Interviewer: A tyrosine on a loop of the target is surrounded by residues from both antibody chains. What are we looking at?

Designer: The target is a Rieske 2Fe-2S domain-containing protein from Cytophagales, possibly just one domain of it, and the binder is an antibody Fv. The structures and every change in binding are computational predictions, unconfirmed by measurement.

Interviewer: The target sequence is: MEWIKIFESNDEIQTKLNQNTPFRMIIQGKSICIVMRQSVLYAFENKCPHNGETLSKGSINYLGEIVCPWHGYRFNVKTGRECAERCRDLETFPVKETEEGVFIAVTSHTL

The starting heavy chain (HC) and light chain (LC) are: VH: EVKLHQSGAELVNPGASVKISCKAPGYAFTSPHMEWVKQRPGHGLEWIGEIDPETGETNYNEKFKDKATFTADTSSNTAYMQLSSLTSDDSAVYYCAKDAFDYWGQGTTVTVSS VL: DIELTQSPSSMYASLGERVTITCKASQDIKNLINWFQQKPGKSPKTLIYHTKFLFDGVPSRFSGSGSGQDYSLIISSLEFEDMGIYYCLQLLELPLTFGGGTKLELK

This is the structural model for those sequences.
């Protein structure tokens, strides 16, 4: 598992992210959606498992779910679970905030 | 289709408490939150609050924080709302709802006698 | 708190008429709005979620539209079974808030 720095500091987070607003990044060739919610960062694949639509174009609701703009499927940003289990979960990626910056692991597992 | 089943109608005295139950299917109970809604004639629908049945975490509308108390029992797949210190203003139909209001219970009528 | 202003509060309409009900939010709600129908003596039923998506089993004469602060529920051709009260709900943030309702009666 390899940790990749995505932000240098909290100042960079505040410049680039808004609460509950999806933010797209390309990390190791993968399109990744980043969401800040209650000051915690969540990361997941930016492609809807149902139809391949770009999730960062969607909205985050009061439950912390990203709503796919194509068919309205809802996925929990923390767990990746689709609300009615109509398709597979989103792949989520661990994020850690340190004094040296903010890091993501884009493999499907953490230690 | 998720079926939410609520406890029956209540006729209660002022100052008493009442506890309303809402049972969900096991596959649907723990995620997402259970929501509670009040409806009085002329007042529309009011959100009372919610409980996460898995963690027990609650969020209350400030208007109802001293009126309603939520609990959940995962072994019976049942959420509860207790209403305390009942007055005539508490006479209403109360609904549970789940999955961002995709599914609603049948309602529980509470009547507080005058 | 996000306020939803629903218009009209009540209306009469004829069978086959196109009906439009509006919901205006006090701020941008990012299309996070649902519409519900409540018939007399029944619990609310979801018609539309996330502005425009029909819930399972909802007839195609129902549709939703809007963005930002302004949203609409449309019944393209009113049927007798459509009588009741309609509510909008914002799902962006707590506390969750409903519109005041629109009572739809047959003329």
């Amino acid at each position: 598992m390899e940790w990749i720095k995505i932000f240098e500091s909290n100042d960079e987070i505040q410049t680039k992210l808004n609460q509950n607003t999806p933010f797209r990044m390309i990390i190791q060739g993968k399109s990744i959606c980043i969401v800040m919610r209650q000051s915690v960062l969540y990361a997941f694949e930016n492609k809807c498992p149902h139809n391949g639509e770009t999730l960062s174009k969607g909205s985050i609701n009061y439950l912390g779910e990203i709503v796919c703009p194509w068919h309205g499927y809802r996925f929990n940003v923390k767990t990746g679970r689709e609300c009615a289990e109509r398709c597979r979960d989103l792949e989520t990626f661990p994020v850690k905030e340190t004094e040296e910056g903010v890091f993501i692991a884009v493999t499907s597992h953490t230690l | 289709e998720v079926k939410l089943h609520q406890s029956g109608a209540e006729l209660v005295n002022p100052g008493a408490s009442v506890k309303i139950s809402c049972k969900a299917p096991g596959y649907a109970f723990t995620s997402p939150h259970m929501e509670w809604v009040k409806q009085r004639p002329g007042h529309g629908l009011e959100w009372i609050g919610e409980i996460d049945p898995e963690t027990g975490e609650t969020n209350y509308n400030e208007k109802f924080k001293d009126k309603a108390t939520f609990t959940a029992d995962t072994s019976s797949n049942t959420a509860y709302m207790q209403l305390s210190s009942l007055t005539s203003d508490d006479s209403a139909v109360y609904y549970c709802a789940k999955d961002a209001f995709d599914y609603w219970g049948q309602g529980t009528t509470v009547t507080v006698s005058s | 708190d996000i306020e939803l202003t629903q218009s009209p509060s009540s209306m009469y309409a004829s069978l086959g008429e196109r009906v439009t009900i509006t919901c205006k939010a006090s701020q941008d709600i990012k299309n996070l709005i649902n519409w519900f129908q409540q018939k007399p003596g029944k619990s609310p039923k979801t018609l539309i979620y996330h502005t425009k998506f029909l819930f399972d089993g909802v007839p195609s004469r129902f549709s939703g539209s809007g963005s930002g602060q302004d949203y609409s529920l449309i019944i393209s051709s009113l049927e007798f079974e459509d009588m009741g009260i309609y509510y909008c709900l914002q799902l962006l943030e707590l506390p969750l808030t409903f519109g005041g309702g629109t009572k739809l009666e047959l003329k």

Numbering runs sequentially along each chain. How do the partners meet?

Designer: The tyrosine is the target's Y62, held by HC E35 and LC L91, L94 and L96. HC CDR1 covers the target's L63, HC CDR3 reaches R74, LC CDR1 lies along S59 and N61, and LC CDR2 meets the loop around H71. Residues without an HC or LC label belong to the target.

Interviewer: What does D to S at position 99 of the HC do?

Designer: It is expected to enhance affinity, so this design becomes the current lead. The CDR3 aspartate forms a salt bridge with R74, whereas serine hydrogen bonds to it through both side chain and backbone. HC D102 already pairs with that arginine, so a small neutral partner may fit better than another acid.

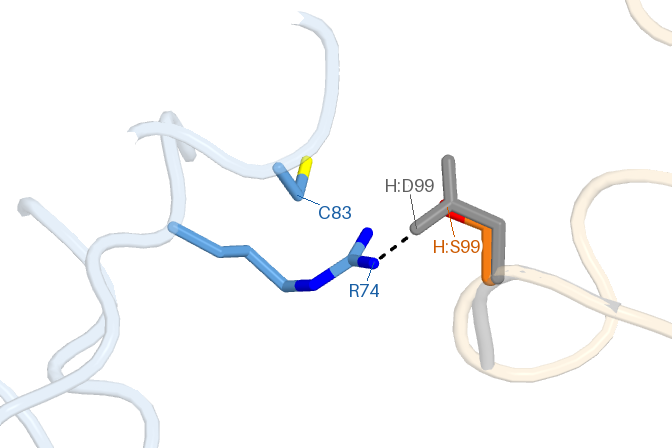
D to S at HC position 99 near the target's R74 and C83, with the old side chain gray, the new one orange and target residues blue. Only one of the repeated predictions is pictured each time, with dashes for its possible hydrogen bonds; the text goes by what most predictions agree on, which may be fewer bonds.

Interviewer: And L to D at position 94 of the LC?

Designer: That is expected to reduce affinity, and the leucine stays. In CDR3, leucine rests against Y62, while aspartate hardly reaches it. A short, charged side chain is probably poor cover for an aromatic ring.

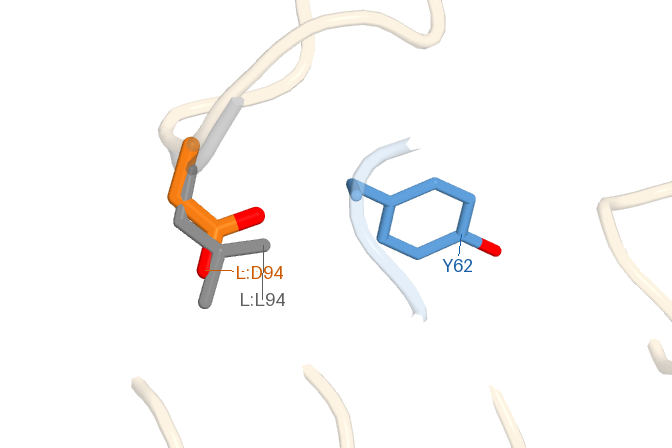
L to D at LC position 94, beside the target's Y62.

Interviewer: What about S to Q at HC position 31 with L to R at LC position 94?

Designer: The pair is expected to enhance affinity, and both edits enter the current lead. HC residue 31 trades a faint contact with R81 for faint ones with C83 and A84. LC R94 still lies against Y62 and adds a hydrogen bond to its backbone, despite the like charge of R37 nearby. That bond could help, but the gain belongs to the pair.

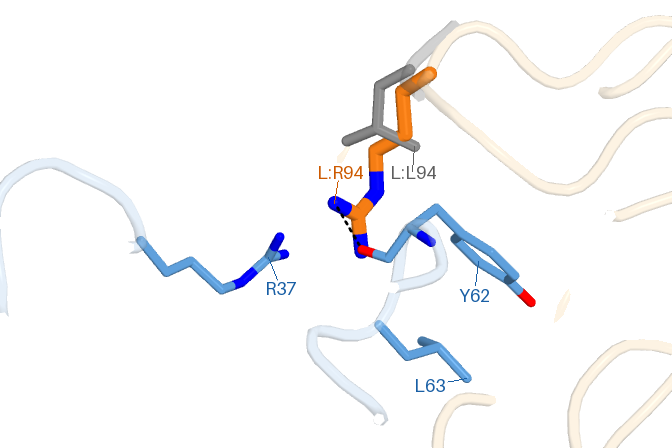
L to R at LC position 94, with the target's R37, Y62 and L63.

Interviewer: Suppose the LC takes L to K at position 32 and F to G at position 53.

Designer: This design is expected to reduce affinity sharply and is dropped. In the current lead, LC L32 sits against S59 and N61, and LC F53 covers W70, H71 and G72. The variant has no reliable predicted arrangement, so its contacts are unknown. Introducing a charge into a packed spot and removing a ring could each be costly.

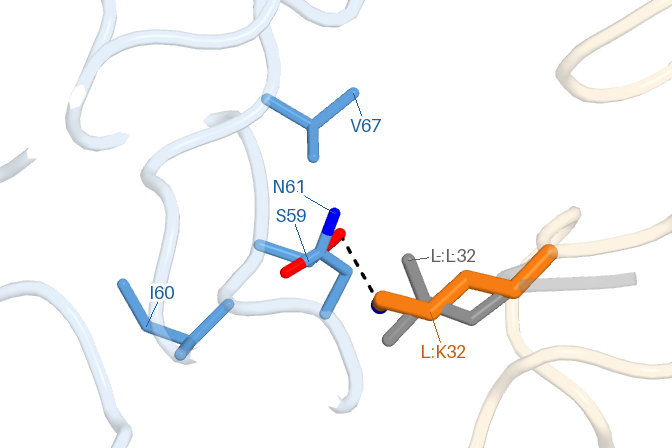
L to K at LC position 32, with the target's S59, I60, N61 and V67.

Interviewer: How does F to Y at position 53 of the LC fare?

Designer: It is expected to reduce affinity, so phenylalanine remains. Tyrosine covers the same loop and adds hydrogen bonds to the backbone of P69 and W70, so the contacts don't explain the loss. Perhaps those bonds fail to repay the cost of taking the hydroxyl out of water.

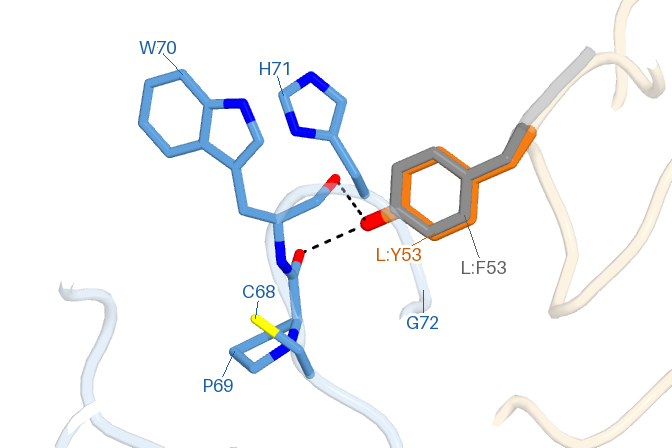
F to Y at LC position 53, along the target's loop from C68 to G72.

Interviewer: And L to I at position 92 of the LC?

Designer: Affinity is expected to stay about the same, and the edit isn't kept. With leucine, the main chain here hydrogen bonds to the backbone of Y62. Isoleucine only grazes I60, N61 and Y62, yet losing that bond has no evident cost.

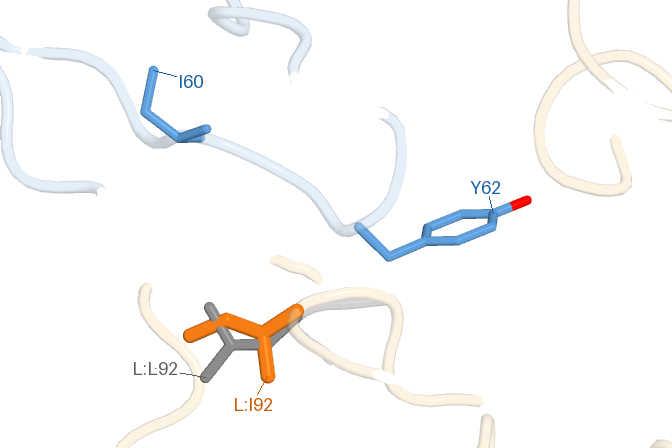
L to I at LC position 92, near the target's I60 and Y62.

Interviewer: What follows from R to I at position 94 of the LC?

Designer: The edit is expected to reduce affinity, so arginine stays. Isoleucine removes the like-charge pairing with R37, but loses the hydrogen bond and most of the contact with Y62. As with aspartate, the side chain seems unable to reach along the tyrosine.

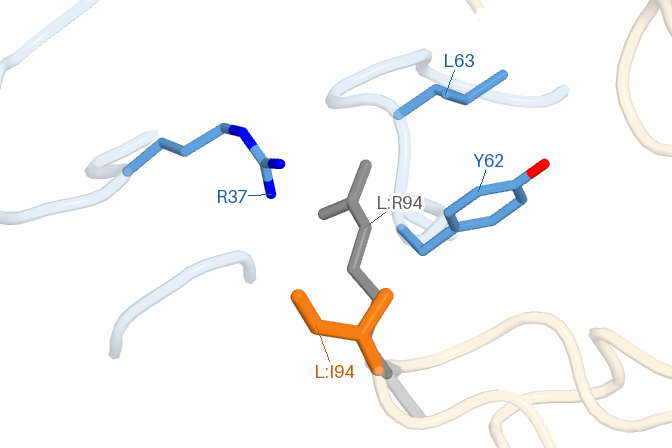
R to I at LC position 94, with the target's R37, Y62 and L63.

Interviewer: Take I to V at position 33 of the LC.

Designer: No real change in affinity is expected, and the current lead stands. Neither side chain has a lasting contact with the target, so trimming a methyl group probably leaves the interface alone.

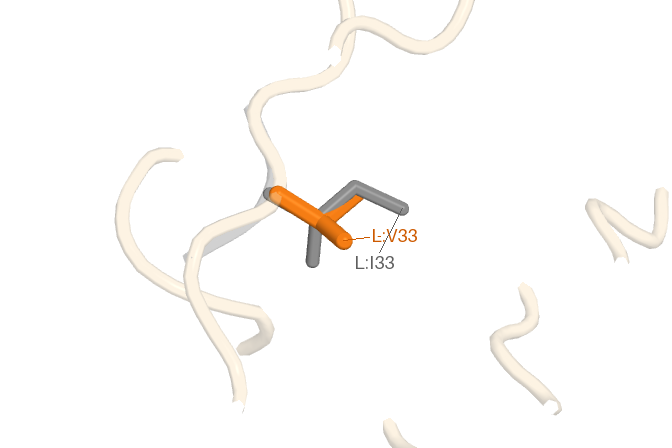
I to V at LC position 33, with no target residue close enough to draw.

Interviewer: What about K to N at position 30 and F to H at position 55, both in the LC?

Designer: Together they are expected to leave affinity essentially unchanged, and neither is kept. LC residue 30 holds its backbone hydrogen bond to S59 with either side chain, and LC residue 55 makes no steady contact either way. Elsewhere, HC Q31 settles against A84 without apparent benefit.

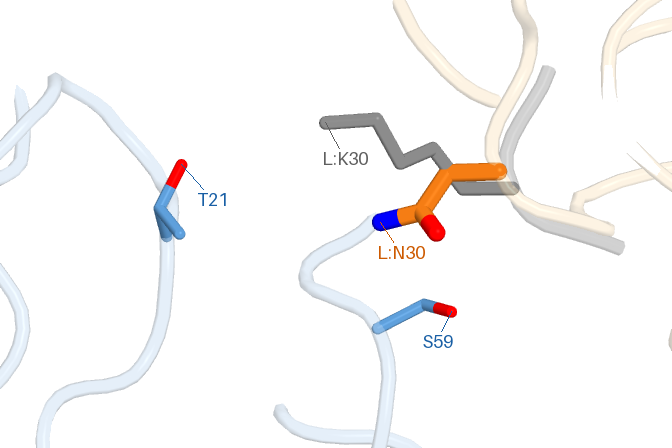
K to N at LC position 30, near the target's T21 and S59.

Interviewer: In the HC, what do T to S at position 30 and E to R at position 35 do?

Designer: They are expected to reduce affinity greatly and are discarded. HC T30 has no steady contact, but HC E35 lies against Y62 and hydrogen bonds to it. No placement of the variant can be trusted. A bulky, oppositely charged residue beside Y62 is the likelier culprit, though the edits aren't separated.

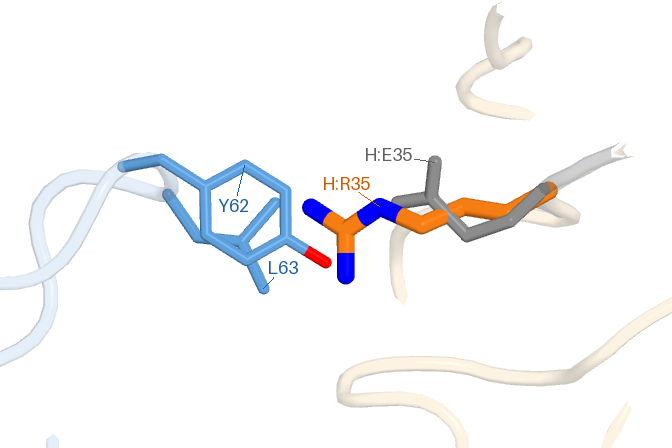
E to R at HC position 35, with the variant laid onto the earlier design's pose beside the target's Y62 and L63.

Interviewer: And Q to W at position 31 of the HC?

Designer: Tryptophan is expected to enhance affinity and joins the current lead. Glutamine only brushes C83 and A84, whereas the indole sits firmly against A84. Its broad face probably buries that small nonpolar patch more effectively.

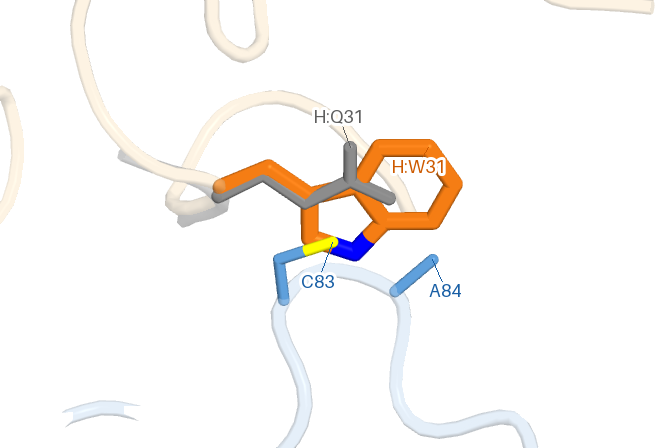
Q to W at HC position 31, with the target's C83 and A84.

Interviewer: How about K to R at position 30 with L to Y at position 32 in the LC?

Designer: That combination is expected to reduce affinity by a large margin, so it is left behind. LC R30 loses the bond to S59. LC Y32 spreads over S59, I60 and N61 and hydrogen bonds to the backbone of I60, while HC W31 gains R81 and E85. But LC L91 and L92 lose their backbone bonds to Y62, and LC R94 is no longer near R37. The larger residues may shift the antibody off its central grip, though neither can be blamed alone.

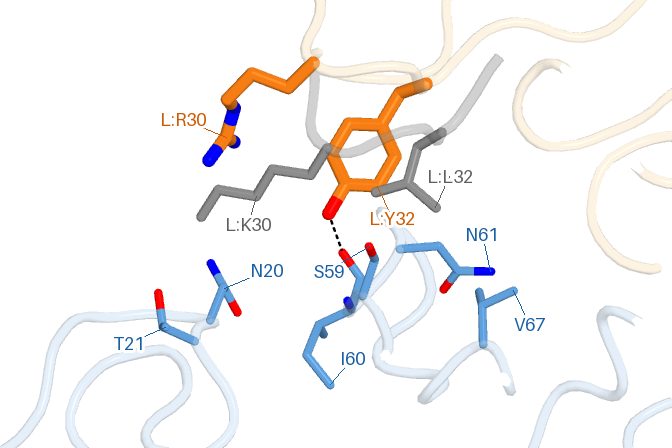
L to Y at LC position 32 and K to R at LC position 30, with the target's N20, T21, S59, I60, N61 and V67.

Interviewer: What does P to D at position 32 of the HC bring?

Designer: It is expected to reduce affinity, and proline is retained. Proline nestles against L63 and C83. Aspartate gives that up for a salt bridge with R81, and HC W31 picks up R81 and E85. The new contacts apparently don't make up for the nonpolar fit, or perhaps for proline's rigidity.

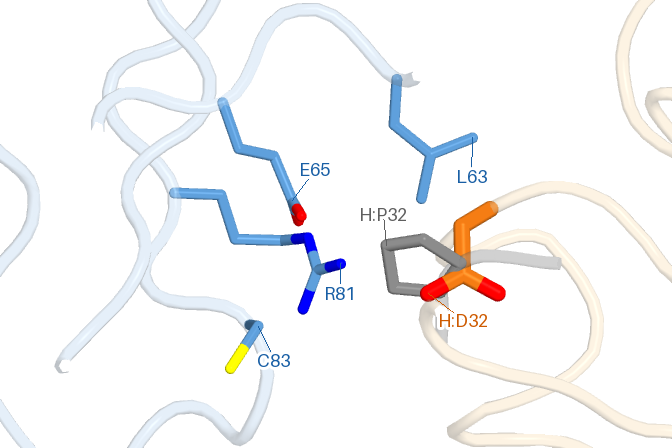
P to D at HC position 32, with the target's L63, E65, R81 and C83.

Interviewer: And A to P at position 100 of the HC?

Designer: This edit is expected to reduce affinity steeply and isn't adopted. Alanine lightly touches Y62, L63 and R74. Proline presses closer to Y62 and R74, but HC S99 loses its hydrogen bond to R74. Proline's constrained backbone may distort CDR3.

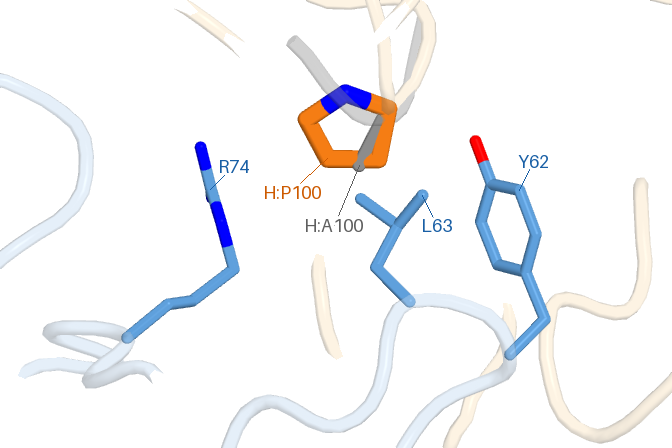
A to P at HC position 100, with the target's Y62, L63 and R74.

Interviewer: What of E to I at HC position 50 with F to M at LC position 53?

Designer: The two are expected to reduce affinity, leaving the current lead in place. HC residue 50 only skims Y62 and L63 in either form. LC F53 spans P69 through G72, while methionine holds just H71. Elsewhere, HC A100 gains Y62, LC L32 gains V67, LC H50 gains G72, and LC R94 parts from R37. Thinner cover of the loop is a plausible cause, but the HC edit may contribute.

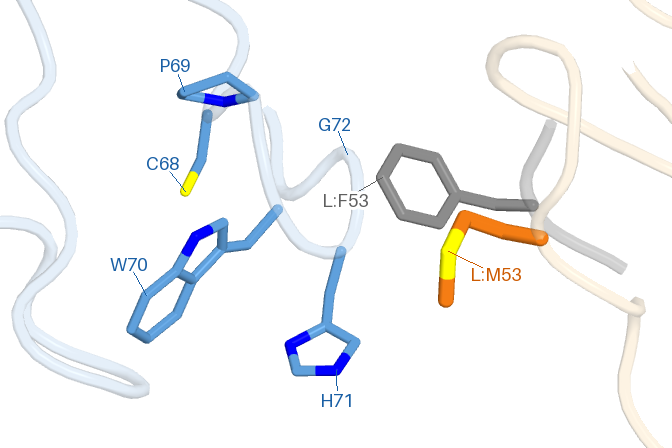
F to M at LC position 53, along the target's loop from C68 to G72.

Interviewer: Which design is best overall?

Designer: The one carrying S to W at HC position 31, D to S at HC position 99 and L to R at LC position 94. It is expected to enhance affinity greatly over the start, and its interface is confidently predicted.

Its sequence is: VH: EVKLHQSGAELVNPGASVKISCKAPGYAFTWPHMEWVKQRPGHGLEWIGEIDPETGETNYNEKFKDKATFTADTSSNTAYMQLSSLTSDDSAVYYCAKSAFDYWGQGTTVTVSS VL: DIELTQSPSSMYASLGERVTITCKASQDIKNLINWFQQKPGKSPKTLIYHTKFLFDGVPSRFSGSGSGQDYSLIISSLEFEDMGIYYCLQLLERPLTFGGGTKLELK

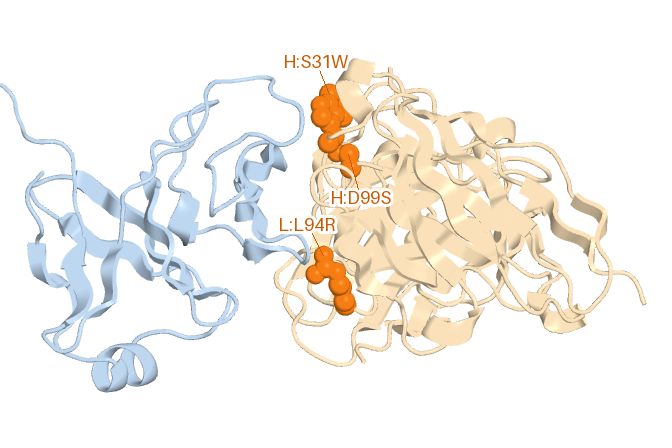
The whole final complex, with the target pale blue, the binder pale orange and side chains that differ from the start as orange spheres.

Interviewer: So what does this target want from a binder?

Designer: The predictions favor enclosing Y62 with HC E35, LC L91 and L96, and a long, hydrogen-bonding arginine at LC position 94. For R74, they favor a small polar residue at HC position 99 alongside the acid HC D102. They also favor nonpolar cover: HC W31 on A84, HC P32 on L63 and C83, and LC F53 across P69 to G72.

They disfavor aspartate or isoleucine at LC position 94, tyrosine at LC position 53, aspartate at HC position 32 and proline at HC position 100. Paired edits suggest, less firmly, keeping LC L32 and avoiding arginine at HC position 35. An added hydrogen bond or salt bridge is no guarantee of better predicted affinity here, especially when it displaces existing contacts.